# Mutating an antibody Fv against HGA08_02735

The target was the UPF0225 protein HGA08_02735 from Actinomycetes.

Target sequence: MTDSSPAHTAPHRPEDTDRCPCGSGEQFGRCCGPRLDGTSPAPTAEALMRSRYTAFAVGDSGYLLRSWHPRTRPSTLEPDPRQHWISLQIFGTEAGGLFDQSGVVEFRATYRFEGRRGVLAECSRFARVNGDWFYVDGDIET

Starting Fv, with its heavy chain (HC) and light chain (LC) each numbered sequentially: VH: EVTLKESGPALVKPTQTLTLTCTFSGFPLSSPGQRIGWIRQPPGKALEWLANIYWKDEKYYNPSLKNRLTISKDTSKNQVVLTMTNMDPVDTATYYCARLTILAIAVWGQGTMVTVSS VL: DIQMTQSPSSLSASVGDRVTITCLASEDIGEDLAWYQQKPGKAPKLLIYAADILQSGVPSRFSGSGSGTDYTLTISSLQPEDFATYYCQQTYSNLTTFGGGTKVEIK

A model of the two together, with the target as the first chain:
Amino acid sequence: MTDSSPAHTAPHRPEDTDRCPCGSGEQFGRCCGPRLDGTSPAPTAEALMRSRYTAFAVGDSGYLLRSWHPRTRPSTLEPDPRQHWISLQIFGTEAGGLFDQSGVVEFRATYRFEGRRGVLAECSRFARVNGDWFYVDGDIET
Amino acid sequence: EVTLKESGPALVKPTQTLTLTCTFSGFPLSSPGQRIGWIRQPPGKALEWLANIYWKDEKYYNPSLKNRLTISKDTSKNQVVLTMTNMDPVDTATYYCARLTILAIAVWGQGTMVTVSS
Amino acid sequence: DIQMTQSPSSLSASVGDRVTITCLASEDIGEDLAWYQQKPGKAPKLLIYAADILQSGVPSRFSGSGSGTDYTLTISSLQPEDFATYYCQQTYSNLTTFGGGTKVEIK
């Protein structure tokens, strides 16, 4: 039995030397990889946002649920395999730094769904619980 | 439902200061990501952006008009105020307030016509 | 700041015509471009955002395209309700700017 899940062609994790899907310009292993595998939690709201985007892009629903604030977390989450994330752009932040207890990240993410281009623009709220950052909720901009 | 309504004088004399108020509903301006802006349009002319104010009190002004414009907000009244000094007949226009996102202007007020004449 | 040059400034067309309006940015705006329709006496109405994404409720005969500095609004088959003035707007900068407008008139 392989480590990969043959039953649902789950997205594969990038190699550590691959460019991180979040578009930071860093290698995956020096950017979002340690967040997803749990060896180095996101230090800021922006780092958490980038890691959650990467988790969506690679289909890591476990990380998405673990990084979701307990108060707002859905019971299950399965990323739609027809939705292919293309890019992430961060427009700004408010608070969310190393010593803050809450933060806001405004971003635009571009995706393709069954061949058609789409855009998600959201102003996301984050909170620190026991020293770790979590996604709370957000307002989708239309 | 998001709505915006402009209010202020219909007639202003040259050199006077124009004060316009945008009263809005359906969202609190203090919510993260909220932006209100002002755009004007002289009769028969193009749209001209004037100023924006963001929820965290960041303000942006059209550089050609920066010395004449002040934008402010009163979140308790759901109001945004634009002040424009030293009015001139060329400033005769319809003035719109609008709710902006990082993508576009999705909601416009109906506009208010301001005539500058002695 | 970023200048938006819109062309043509006006055009005459008949119902059923394909209409193309262009907008040129003075620098790369990363597809952060919106298109608006304005009828006389009315506030502008959003048609397209992010260069090529139709706003909800906008008919599919409207389409946007372009990248970098060059952007296009196309109306594939002009309808009587499409005679209006059209504006582009760059939303890349916090100092947002509009194009000069294109008036589409009945021939």

All structures and outcomes were computed rather than measured, with each effect judged by comparing predicted interfaces.

## 1. HC S31D and LC A50E

HC S31 had no stable contact with the target, while LC A50 made a backbone hydrogen bond to target R117. Making both acidic strengthened predicted binding, and this design replaced the start as the reference, the best design so far.

LC E50 kept the backbone bond, formed salt bridges with target R108 and R117, and packed against R108 and V119. HC D31 found no partner, and HC I102 lost a backbone hydrogen bond to target E141. Pairing a carboxylate with the arginines probably supplied the gain, although the mutations were not tested separately.

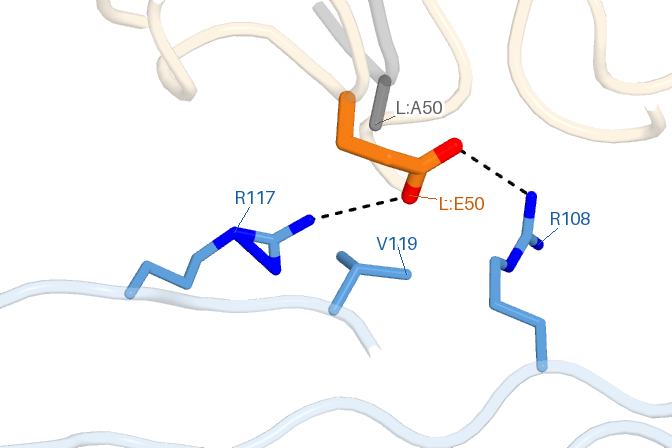
LC A50E is shown with the old side chain in gray, the new one in orange, and target R108, R117 and V119 in blue. Each close-up shows one of several predicted models, with close polar atoms joined by dashes; some don't hold up in repeat predictions, and the text doesn't count them.

## 2. HC L103F and LC I53L

HC L103, in CDR-H3, rested against target R108, V119 and A121, and LC I53 lay on target G118 and V119. With phenylalanine and leucine in their places, predicted binding was much weaker.

The Fv could no longer be placed reliably on the target. Both mutations preserved hydrophobicity, which suggests a problem of shape, but either could have been responsible.

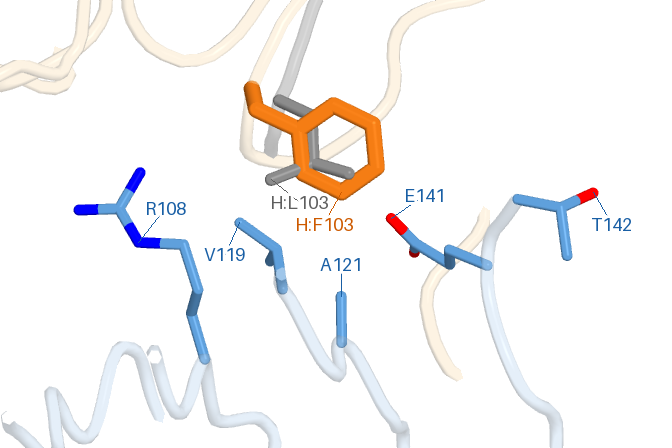
HC L103F is shown with target R108, V119, A121, E141 and T142.

## 3. HC P32L

Leucine replaced a CDR-H1 proline that packed against target V104. Predicted binding weakened, so the reference stood.

The binding pose was too uncertain to assign new contacts. Proline restricts the backbone, and removing it may have loosened the loop in this sequence context.

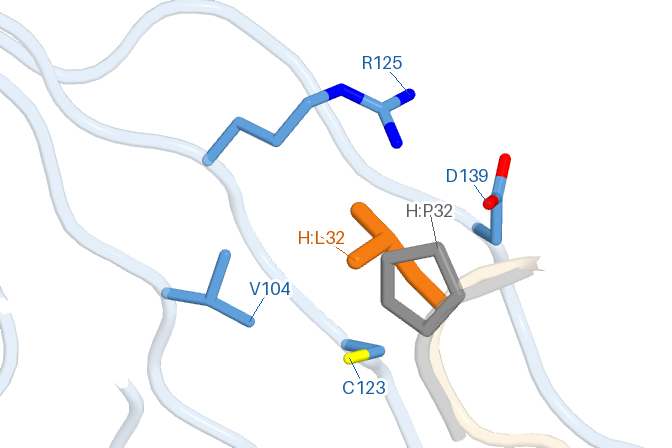
HC P32L appears beside target V104, C123, R125 and D139.

## 4. LC N94H

LC N94, in CDR-L3, had no consistent partner on the target. Histidine here gave stronger predicted binding and was carried forward in the new reference.

LC H94 made no consistent contact either, so the contacts did not explain the gain.

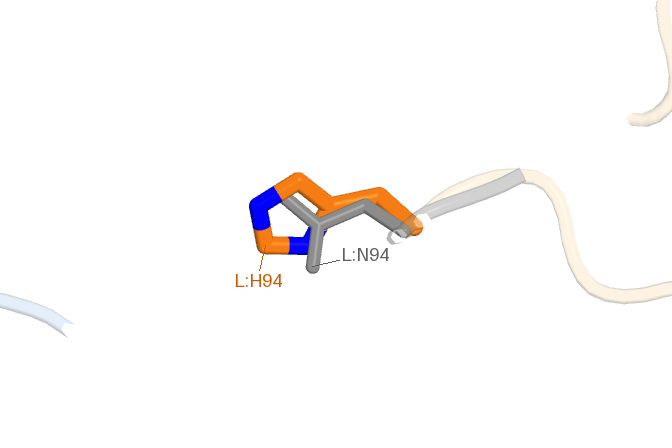
LC N94H is shown with no target residue near enough to draw.

## 5. HC T101L

This design put leucine in place of a CDR-H3 threonine that leaned on target E141. The result was weaker predicted binding, and threonine stayed.

HC L101 still touched target E141, and HC L103 gained packing and a backbone hydrogen bond there. LC G30 also gained a backbone bond to target R117. However, LC D52 lost its salt bridge to R117, and LC I53 came away from target G118 and V119. The larger side chain may have shifted the Fv, trading useful LC contacts for less valuable ones.

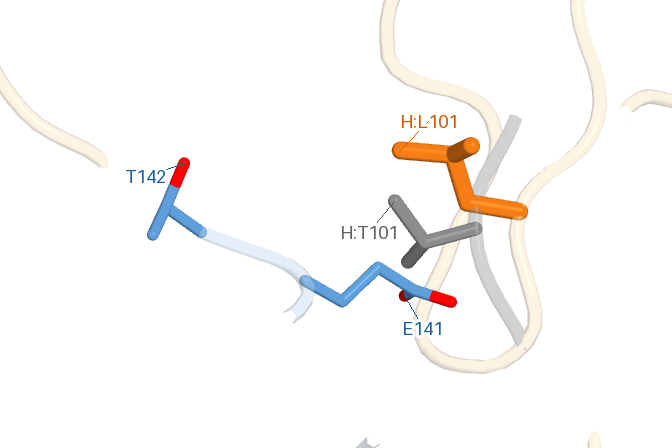
HC T101L is drawn with target E141 and T142.

## 6. HC K56H

HC K56, in CDR-H2, donated a hydrogen bond to the backbone of target T93. Changing it to histidine made predicted binding far weaker.

No dependable pose emerged. A short, rigid ring may have been unable either to reach that backbone or to find another polar partner.

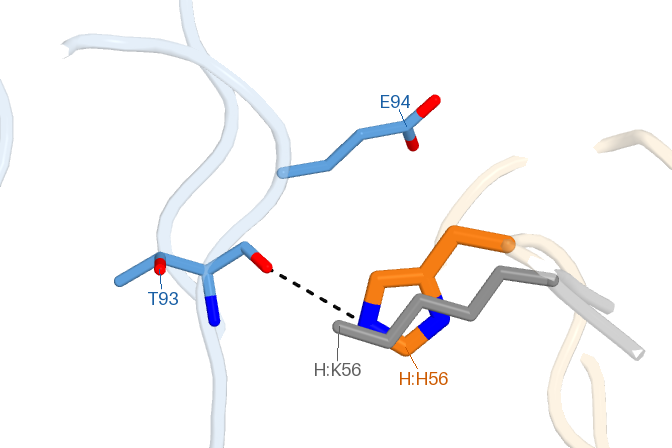
HC K56H is shown near target T93 and E94.

## 7. HC L103F and LC D52N

Phenylalanine again replaced the HC leucine lying on target R108, V119 and A121. Alongside it, asparagine replaced LC D52, which formed a salt bridge with target R117. Predicted binding fell far below that of the reference.

The modelled complex was unreliable. Removing the charge could have hurt, but HC L103F was shared with design 2, making the bulky ring a plausible common cause.

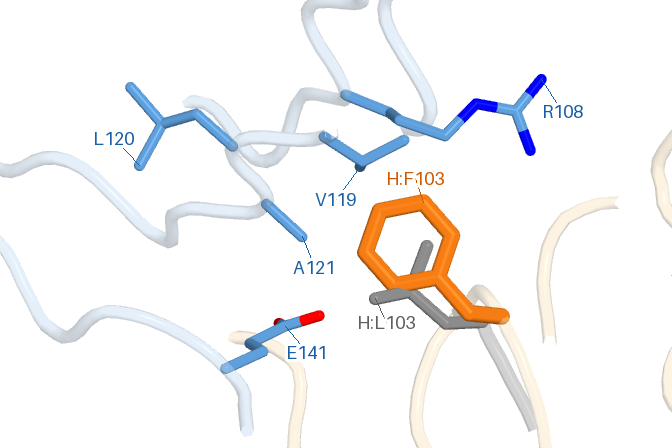
HC L103F, laid onto the reference pose, is shown with target R108, V119, L120, A121 and E141.

## 8. HC L103Q

Here only HC L103 changed, with glutamine replacing the side chain that covered target R108, V119 and A121. Much weaker predicted binding followed.

The Fv had no well-defined placement. Glutamine is close to leucine in size but ends in a polar amide, so this patch probably favored a nonpolar partner.

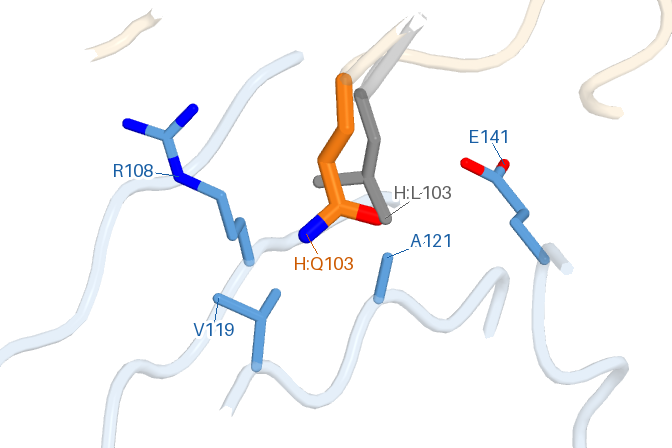
HC L103Q is overlaid on the reference pose beside target R108, V119, A121 and E141.

## 9. HC P32D and HC L103Y

HC P32 touched target V104, and HC L103 sat against target R108, V119 and A121. Introducing aspartate and tyrosine weakened predicted binding greatly.

There was no trustworthy pose to inspect. A charge beside a valine and a large ring at the leucine site were both plausible liabilities, and their effects could not be separated.

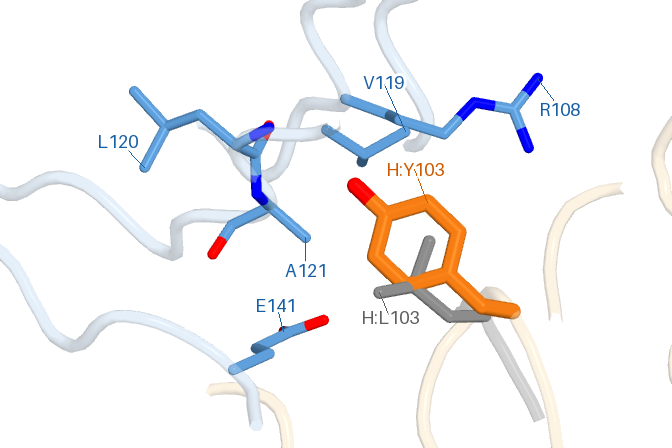
HC L103Y, placed on the reference pose, appears with target R108, V119, L120, A121 and E141.

## 10. HC R35H

Histidine replaced the CDR-H1 arginine that formed a salt bridge with target E106. This design was predicted to bind much more weakly.

Its orientation on the target was uncertain. Histidine is shorter than arginine and mostly uncharged at neutral pH, so loss of the salt bridge was the likely cause.

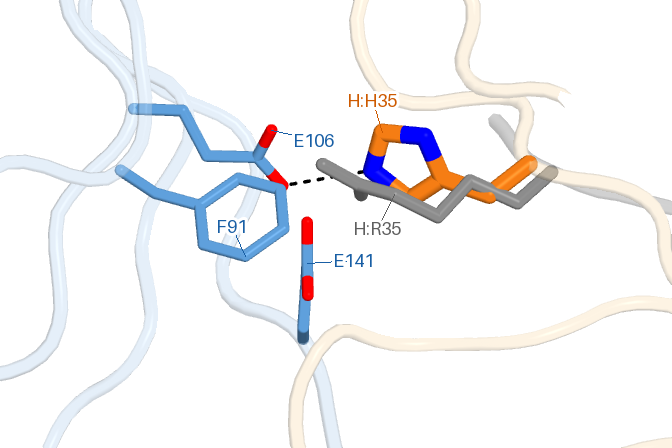
HC R35H is shown with target F91, E106 and E141.

## 11. HC A106I and LC E50A

HC A106 only grazed target T142. LC E50 packed against target R108 and V119, with a salt bridge to R108 and a backbone hydrogen bond to R117. Enlarging the former and returning the latter to alanine left predicted binding far weaker.

HC I106 still just brushed target T142. LC A50 retained the backbone bond and contact with target V119 but no longer engaged R108. Together with design 1, this pointed to the value of the glutamate, though a penalty from the isoleucine could not be excluded.

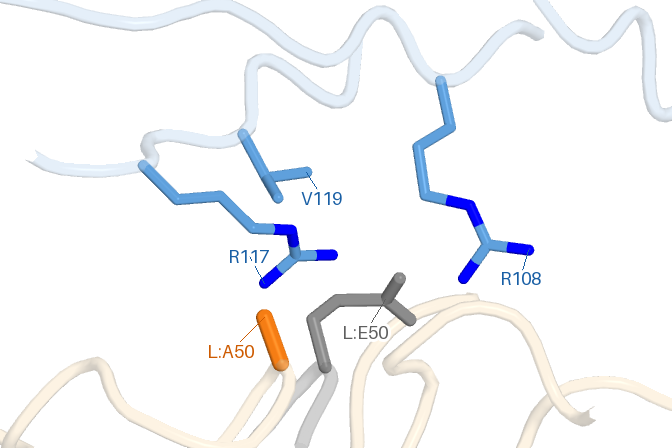
LC E50A is drawn beside target R108, R117 and V119.

## 12. LC E31Y

LC E31, in CDR-L1, made only glancing contact with target R117. With tyrosine there, predicted binding was stronger, and the design became the reference.

LC Y31 packed against target R117. An aromatic ring offers a broad surface to an arginine, which apparently served better than an opposite charge that scarcely reached it.

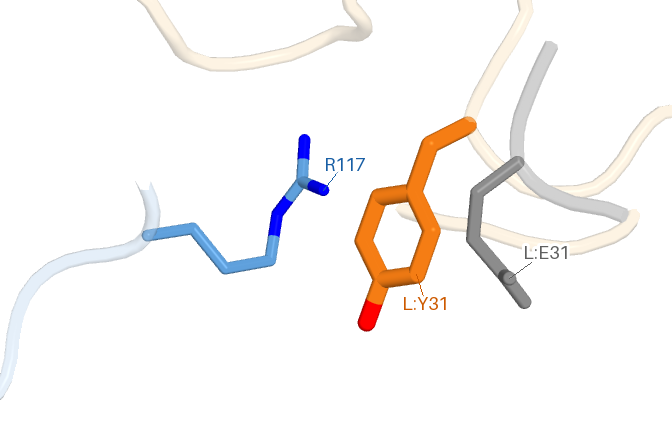
LC E31Y is shown next to target R117.

## 13. HC L103K with LC Y31D, E50D and I53Y

These mutations all faced one region of the target. HC L103 contacted target R108, V119 and A121; LC Y31 lay on R117; LC E50 engaged R108, R117 and V119; and LC I53 covered R117 through V119. Predicted binding was much weaker, and none of the mutations was kept.

No pose could be assigned with confidence. Placing lysine on a nonpolar patch, removing the ring, shortening the acid and enlarging the isoleucine could each have contributed.

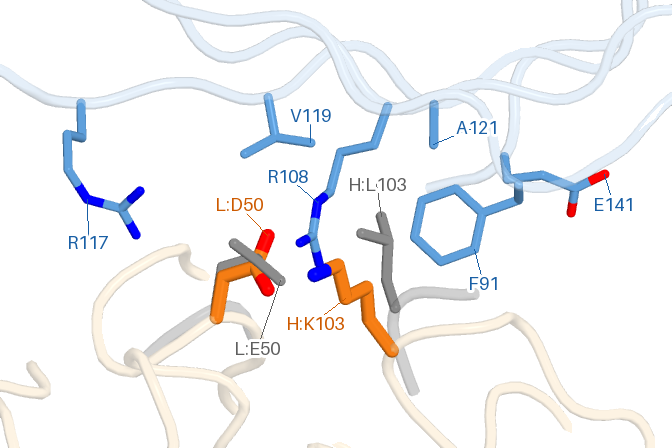
HC L103K and LC E50D are laid onto the reference pose with target F91, R108, R117, V119, A121 and E141.

## 14. HC P32L, Y54N, K56N and A104G

HC P32 rested on target V104, and HC K56 bonded to the backbone of target T93. HC Y54 and A104 had no persistent target contacts. Together, the four mutations produced stronger predicted binding and were kept.

HC L32 packed against target V104, C123, R125 and D139, adding a backbone hydrogen bond to D139. HC N56 touched and hydrogen-bonded to target E94, while HC N54 and G104 made no steady contact. Elsewhere, HC W55 gained packing on target C123, HC I102 a backbone bond to target R108, and LC D32 a hydrogen bond to target Q89. LC E50 lost its packing on R108.

HC P32L alone had weakened predicted binding, so context mattered. The accompanying mutations may have let the loops accommodate leucine, but no single one could be credited.

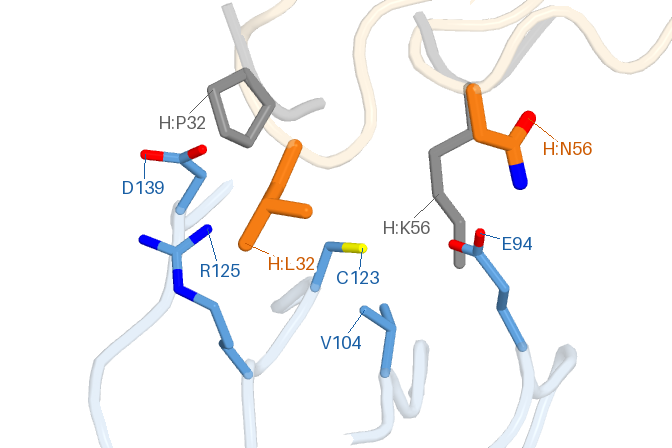
HC P32L and K56N are shown with target E94, V104, C123, R125 and D139, with the previous binder laid onto the new pose.

## The resulting design

Design 14 was the best overall, with a confidently modelled interface and much stronger predicted binding than the start. It carried HC S31D, P32L, Y54N, K56N and A104G, plus LC E31Y, A50E and N94H. In this complex, LC H94 did touch target F91.

Final sequence: VH: EVTLKESGPALVKPTQTLTLTCTFSGFPLSDLGQRIGWIRQPPGKALEWLANINWNDEKYYNPSLKNRLTISKDTSKNQVVLTMTNMDPVDTATYYCARLTILGIAVWGQGTMVTVSS VL: DIQMTQSPSSLSASVGDRVTITCLASEDIGYDLAWYQQKPGKAPKLLIYEADILQSGVPSRFSGSGSGTDYTLTISSLQPEDFATYYCQQTYSHLTTFGGGTKVEIK

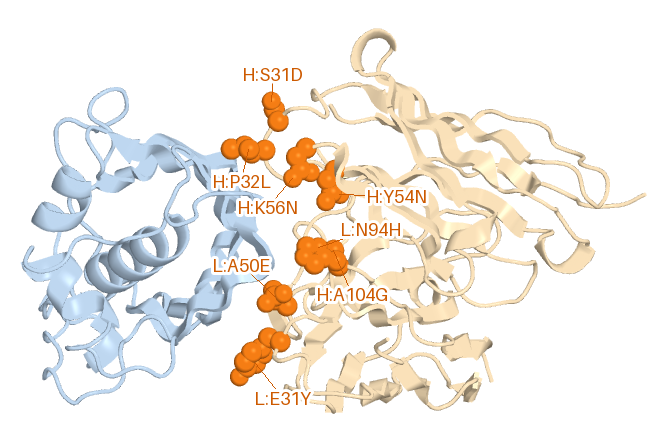
The whole final complex is shown with the target in pale blue, the binder in pale orange, and side chains that differ from the start as orange spheres.

## What the predictions favored

The predictions favored complementary charges across the target's strands. HC R35 and R99 paired with target E106 and the loop residue E141, respectively. Acidic LC D32 and E50 met target R108, while LC D52 and the aromatic LC Y31 met target R117.

They also favored aliphatic packing, with HC I102 on target F91 and A121, HC L103 on target V119 and A121, and LC I53 along target R117 to V119. Leucine at HC 32 and asparagine at HC 56 were supported only as part of the combination with HC N54 and G104.

The mutations to avoid, on these predictions, were histidine at HC 35 or 56, leucine at HC 101, and glutamine at HC 103. Aromatic or charged residues at HC 103, and removal of the acids at LC 50 or 52, were also disfavored, though tested only alongside other mutations.